Substitutions in an antibody Fv designed against a carrier domain of Aspergillus fumigatus nonribosomal peptide synthetase 9

The starting design sat on the target chiefly through heavy-chain loops CDR-H1 and CDR-H3, with light-chain support at one edge. Structures and binding effects alike were a prediction model's plausible estimates, and none was measured.

Target: APSNRVEQDLQRVWEQILGILLDSVGVEDSFFHLGGDSIIAMQVVAEARSRGLDHSVQDINQLKTIKAIANKIGDVQ

Starting design: VH: QVQLQESGPGLVKPSETLSLTCTVSGYLIGSRSIFGWIRQPPGKGLEWIGSIQVSGSTYYNPSLKTRVTISVDTSKNQFSLKLSSVTAADTAVYYCARRDKVIKKGSGPQNYVPRIWGQGTMVTVSS VL: QSALTQPPSASGSPGQSVTISCTGTSSDIGGYNYVSWYQQHPGKAPKLMIYEVSKRLSGVPDRFSGSKSGNTASLTVSGLQAEDEADYYCSSYLSDNIIVFGGGTKLTVL

Numbering is sequential along each chain; residues marked heavy or light belong to the antibody, and all others to the target. CDR-H1 lay against helical Gln16, Ile17 and Gln43. CDR-H3 followed the loop from Gly19 to Ser24, where light Tyr51 and light Leu57 helped enclose Leu21. Each variant was compared with the baseline, the best design up to that point.

1. Asparagine in place of both heavy Gly30 and heavy Ser33 (CDR-H1), with valine in place of heavy Ile103 (CDR-H3), had a large positive predicted effect. Neither original CDR-H1 residue had made steady contact. Both asparagines hydrogen-bonded to the Ile17 backbone, and heavy Asn30 also bonded to Gln43 and packed against Ile40. Heavy Val103 traded Ile20 for Val25 and gained a backbone hydrogen bond to Ser24. Short amides suit exposed backbone, although no substitution could be credited individually. This variant became the baseline.

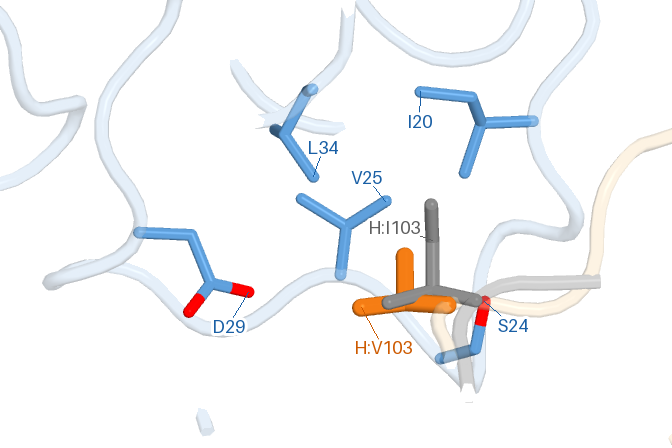
Valine (orange) in place of heavy Ile103 (gray), with target Ile20, Ser24, Val25 and Leu34 (blue). Each close-up shows one of several predicted models, with close polar atoms joined by dashes; the text follows the consensus of the predictions, so the two can differ.

2. Phenylalanine in place of both heavy Arg32 (CDR-H1) and heavy Val102 (CDR-H3), with tyrosine in place of light Ser58 (CDR-L2), greatly underperformed in silico. No reliable pose emerged. Heavy Arg32 had bonded to Gly35 and Asp37, light Ser58 had bonded to Asp23, and heavy Val102 had only grazed the target. The aromatic rings may have been too bulky.

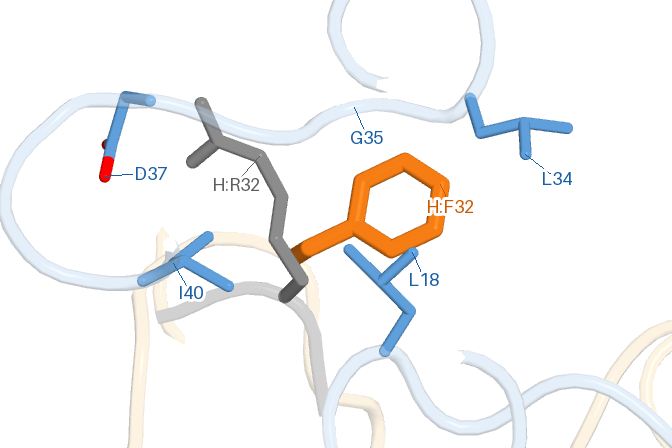
Phenylalanine in place of heavy Arg32, with Gly35, Asp37 and Ile40.

3. Isoleucine in place of heavy Arg32 was predicted to bind more tightly. It gave up the Asp37 salt bridge and the hydrogen bond to Gly35, but kept the packing against Gly35 and Ile40 and added Leu18. Covering this hydrophobic patch was apparently worth more than the polar contacts. The substitution was retained.

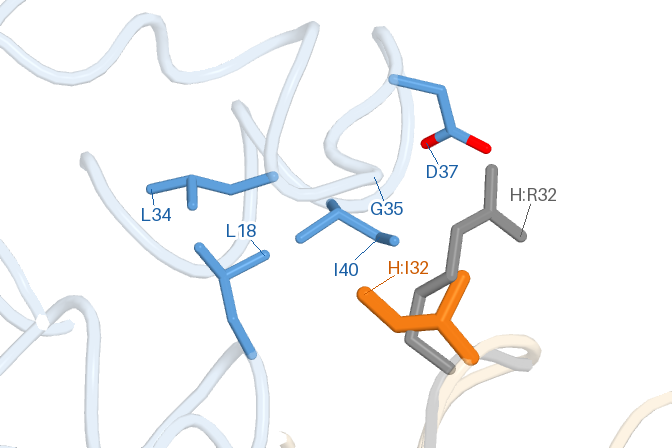
Isoleucine in place of heavy Arg32, with Leu18, Gly35 and Ile40.

4. Arginine in place of heavy Lys101 (CDR-H3) was predicted to be tolerated, without gain. Both residues paired backbone to backbone with Gly19 and Leu21, packed against Ile20 and bonded to the Leu34 backbone, so either long, basic side chain seemed adequate. The baseline stood.

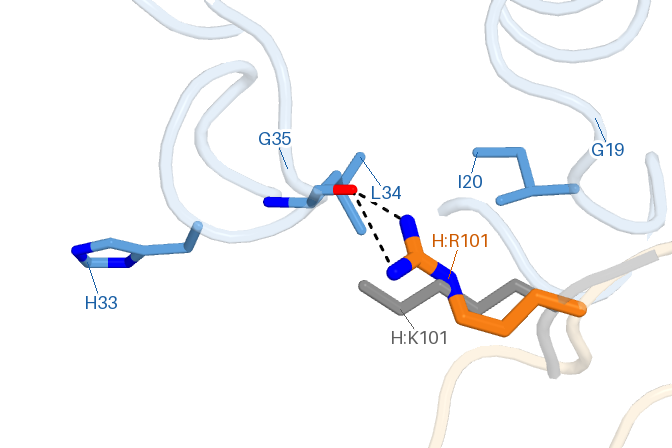
Arginine in place of heavy Lys101, with Gly19, Ile20 and Leu34.

5. Arginine in place of heavy Lys101, glycine in place of heavy Arg115 (CDR-H3) and asparagine in place of light Tyr32 (CDR-L1) together outperformed the baseline in silico. The first had been neutral alone, and light position 32 made no steady contact, pointing tentatively to the glycine. It forfeited a salt bridge with Glu15 and most packing against Leu21, but heavy Asp100 no longer lay near the like-charged Glu15, and heavy Val103 regained Ile20. Reduced repulsion may have helped. All three were carried forward.

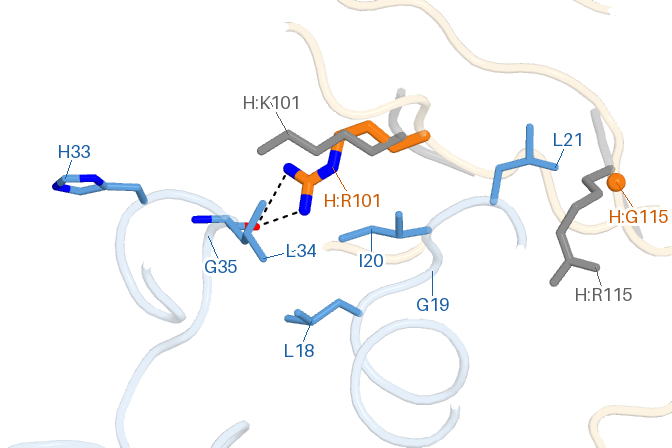
Arginine in place of heavy Lys101 and glycine in place of heavy Arg115, with Gly19, Ile20, Leu21 and Leu34.

6. Histidine in place of heavy Tyr27 (CDR-H1), glutamate in place of heavy Arg101 and tyrosine in place of light Leu57 (CDR-L2) were predicted to be severely damaging. The model could not place the antibody reliably. The original residues had covered Gln16, Ile17, Ile20 and Leu21. Glutamate also cannot donate a side-chain hydrogen bond to the Leu34 backbone, one possible cause.

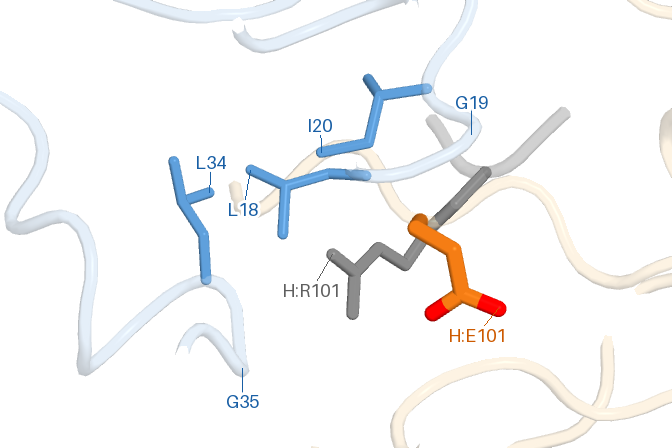
Glutamate in place of heavy Arg101, with Gly19, Ile20 and Leu34.

7. With tryptophan in place of heavy Asn30 and methionine in place of heavy Arg101, the predicted effect was strongly negative. No dependable pose was found. Tryptophan may have crowded the site between Ile17, Ile40 and Gln43, while methionine lacked arginine's hydrogen-bond donors.

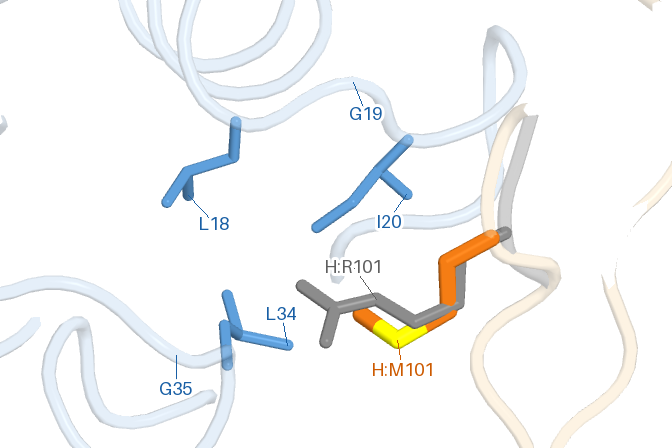
Methionine in place of heavy Arg101, with Gly19, Ile20 and Leu34.

8. A variant with asparagine in place of both heavy Gly26 (CDR-H1) and heavy Arg98 (CDR-H3), and leucine in place of heavy Gly115, was predicted to bind much more weakly. The pose shifted, and hydrogen bonds from heavy positions 26 and 98 to the helix end at Glu15 and Gln16 disappeared, as did that from heavy Asn33 to Ile17. The leucine packed against Leu21 and Leu22, apparently without compensating. Asparagine was probably too short to reach as arginine had.

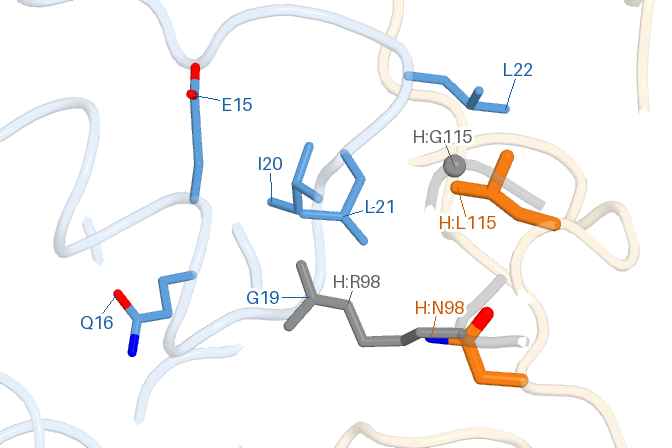
Asparagine in place of heavy Arg98 and leucine in place of heavy Gly115, with Glu15, Gln16, Leu21 and Leu22.

9. Glycine in place of heavy Ser55 (CDR-H2) made little predicted difference. Neither residue contacted the target steadily, and serine was kept.

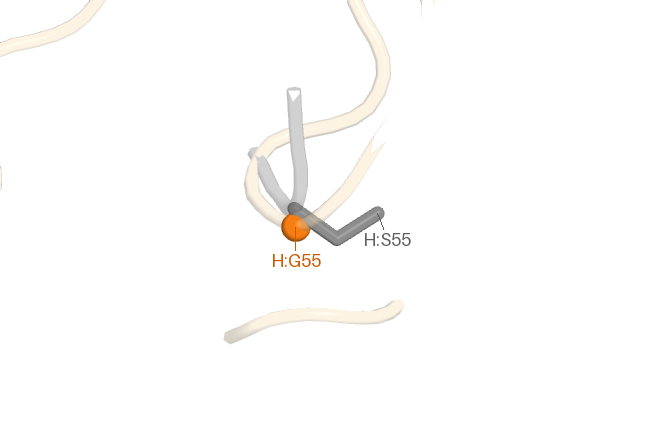
Glycine in place of heavy Ser55, with no target residue near enough to draw.

10. Serine in place of heavy Arg98, valine in place of heavy Arg101 and histidine in place of heavy Val103 underperformed by a wide margin in silico. The binding mode became uncertain. The arginines had reached the backbone at Glu15, Gln16 and Leu34, and the valine had packed against Ile20 and Leu34; disturbing these anchors together plausibly unseated CDR-H3.

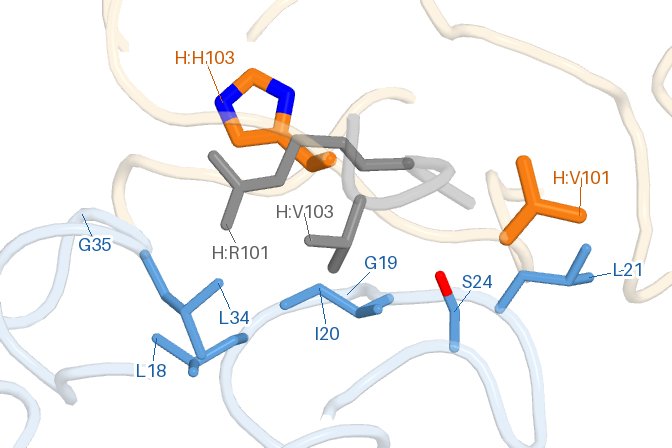
Histidine in place of heavy Val103 and valine in place of heavy Arg101, overlaid on the earlier pose, with Ile20, Ser24 and Leu34.

11. Valine in place of heavy Ile32, isoleucine in place of heavy Val103 and asparagine in place of light Asp28 (CDR-L1) were predicted to be tolerated, without improvement. Heavy position 32 still covered Leu18 and Ile40, heavy position 103 kept its contacts, and light position 28 had no steady partner. Both hydrophobic sites seemed to accept either branched residue. The baseline was unchanged.

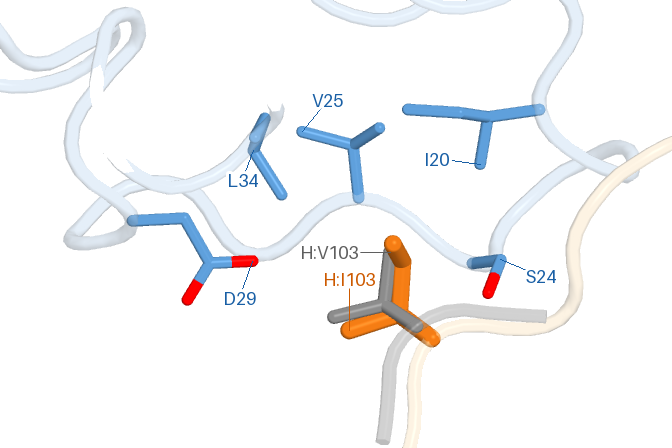
Isoleucine in place of heavy Val103, with Ile20, Ser24 and Leu34.

12. Leucine in place of both heavy Tyr27 and heavy Val102, with threonine in place of heavy Asn30, had a large negative predicted effect. No trustworthy pose resulted. The tyrosine had packed against Gln16 and Ile17, and the valine against Leu21. Threonine may have been unable to bridge Ile17 and Gln43 as asparagine had, but its share was not isolated.

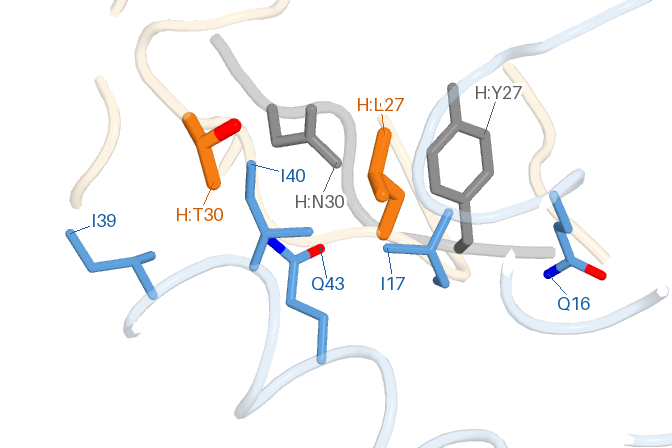
Threonine in place of heavy Asn30 and leucine in place of heavy Tyr27, with Gln16, Ile17, Ile40 and Gln43.

13. Proline in place of heavy Tyr27, leucine in place of heavy Arg99 (CDR-H3) and serine in place of light Tyr51 (framework) performed about as well as the baseline in silico. Proline kept Gln16 but lost Ile17, serine only brushed Leu21 where tyrosine had packed, and heavy position 99 stayed marginal near Gly19. Neither aromatic ring therefore appeared essential. The variant was not adopted.

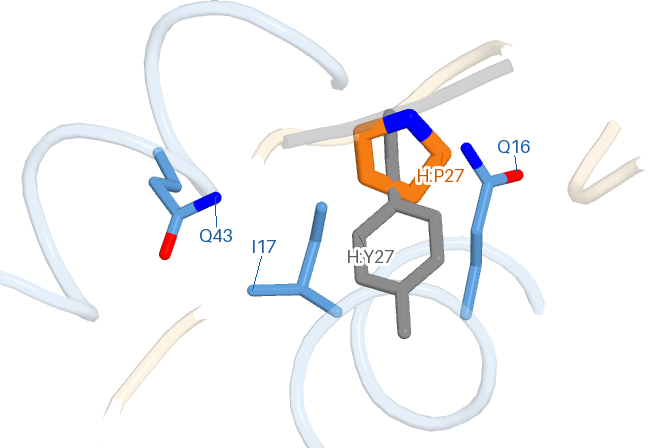
Proline in place of heavy Tyr27, with Gln16 and Ile17.

14. Arginine in place of heavy Gly26 was predicted to be damaging. The backbone hydrogen bond to Gln16 survived, but the side chain added no contact, and heavy Asn33 lost its bond to Ile17. Glycine may permit a CDR-H1 shape that larger residues disturb.

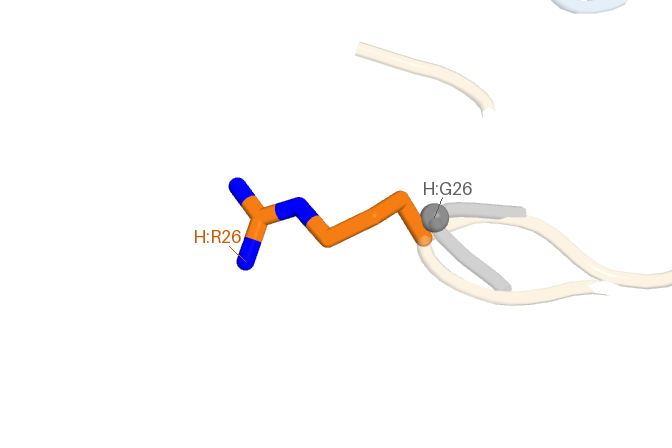
Arginine in place of heavy Gly26, with no target residue close enough to show.

15. Phenylalanine in place of heavy Leu28 (CDR-H1), tyrosine in place of heavy Arg98 and glycine in place of light Ser58 led to much weaker predicted binding. The antibody moved, and the tyrosine engaged Gly19 and Leu21 instead of the Glu15 and Gln16 backbone. Heavy position 28 lost its backbone bond to Gln43, and light position 58 lost Leu22 and Asp23. New packing around Leu21 again seemed a poor exchange for the helix contacts.

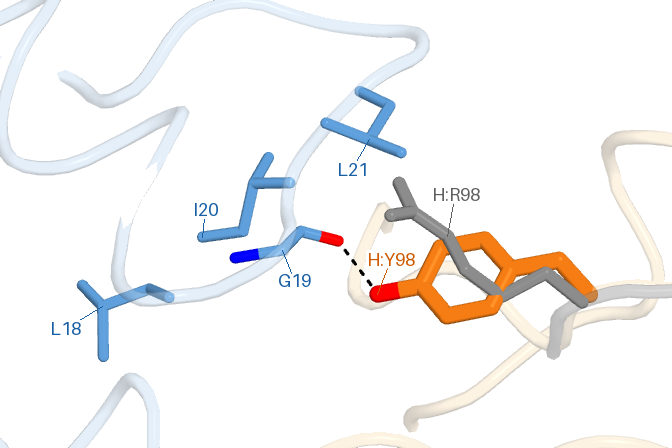
Tyrosine in place of heavy Arg98, with the old binder overlaid on the new pose, beside Gly19, Ile20 and Leu21.

16. Arginine in place of heavy Lys105 and leucine in place of heavy Pro114, both in CDR-H3, were predicted to be advantageous. Where lysine had made no steady contact, arginine formed a salt bridge with Asp29 and bonded to the Ser24 backbone, as its broad guanidinium group allows. Heavy Arg101 gained a bond to the Leu18 backbone, while heavy Val102 left Leu21. Heavy position 114 remained without steady contact, though an effect on loop shape could not be excluded. Both substitutions were retained.

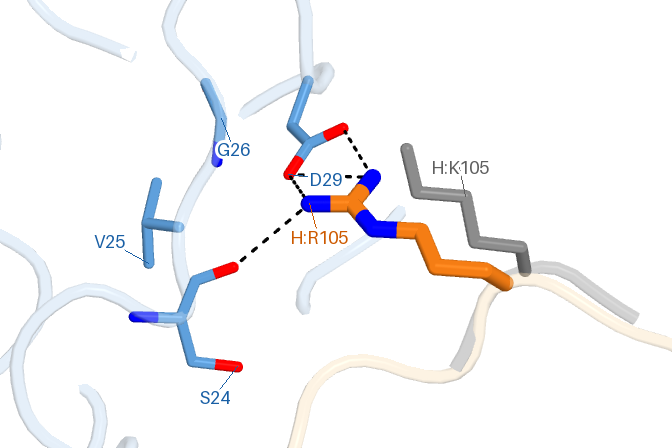
Arginine in place of heavy Lys105, with Ser24 and Asp29.

17. Asparagine in place of heavy Val103 was predicted to bind far more weakly. It hydrogen-bonded to Ser24 and Asp29 but abandoned the packing against Ile20, Val25 and Leu34. Heavy Arg101 and heavy Arg105 also lost their bonds to Leu18 and Ser24, respectively. Hydrophobic packing here probably held the surrounding loop in position.

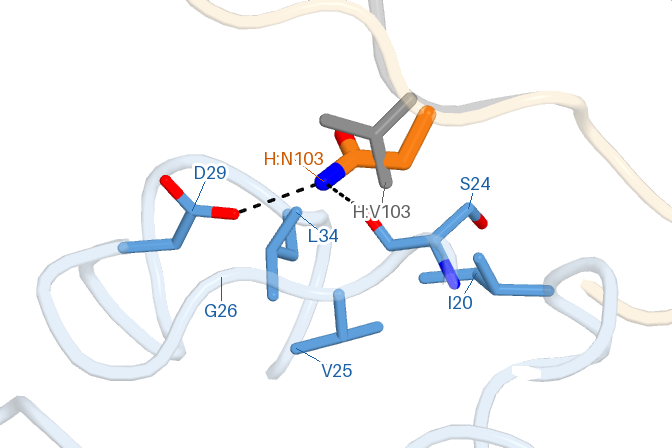
Asparagine in place of heavy Val103, with Ile20, Ser24, Val25, Asp29 and Leu34.

Variant 16 was the best overall, combining the substitutions of variants 1, 3, 5 and 16. It far outperformed the starting design in silico, with a confidently modelled interface.

Final design: VH: QVQLQESGPGLVKPSETLSLTCTVSGYLINSINIFGWIRQPPGKGLEWIGSIQVSGSTYYNPSLKTRVTISVDTSKNQFSLKLSSVTAADTAVYYCARRDRVVKRGSGPQNYVLGIWGQGTMVTVSS VL: QSALTQPPSASGSPGQSVTISCTGTSSDIGGNNYVSWYQQHPGKAPKLMIYEVSKRLSGVPDRFSGSKSGNTASLTVSGLQAEDEADYYCSSYLSDNIIVFGGGTKLTVL

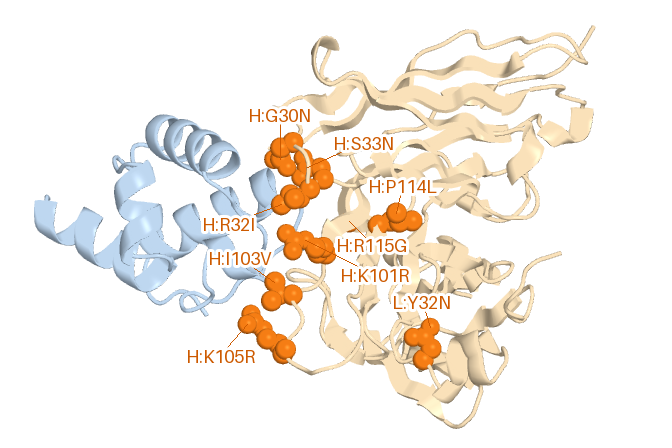
The final complex, with the target pale blue, the antibody pale orange and side chains differing from the start as orange spheres.

For this target, the predictions favored compact, branched hydrophobic residues at heavy position 32, over Leu18 and Ile40, and at heavy position 103, over Ile20, Val25 and Leu34. They also favored hydrogen-bond donors directed at exposed backbone: heavy Asn30 and Asn33 at Ile17, heavy Arg98 at Glu15 and Gln16, arginine or lysine at heavy position 101 near Leu34, and heavy Arg105 at Ser24, where it also paired with Asp29. Backbone pairing with Gly19 and Leu21, and packing around Leu21, completed the preferred interface.

The clearest things to avoid, according to the predictions, were a polar residue such as asparagine at heavy position 103 and a large one such as arginine at heavy position 26. Replacing heavy Asn30 or heavy Arg98, or removing the positive charge at heavy position 101, was also disfavored, although only ever in combination with other substitutions.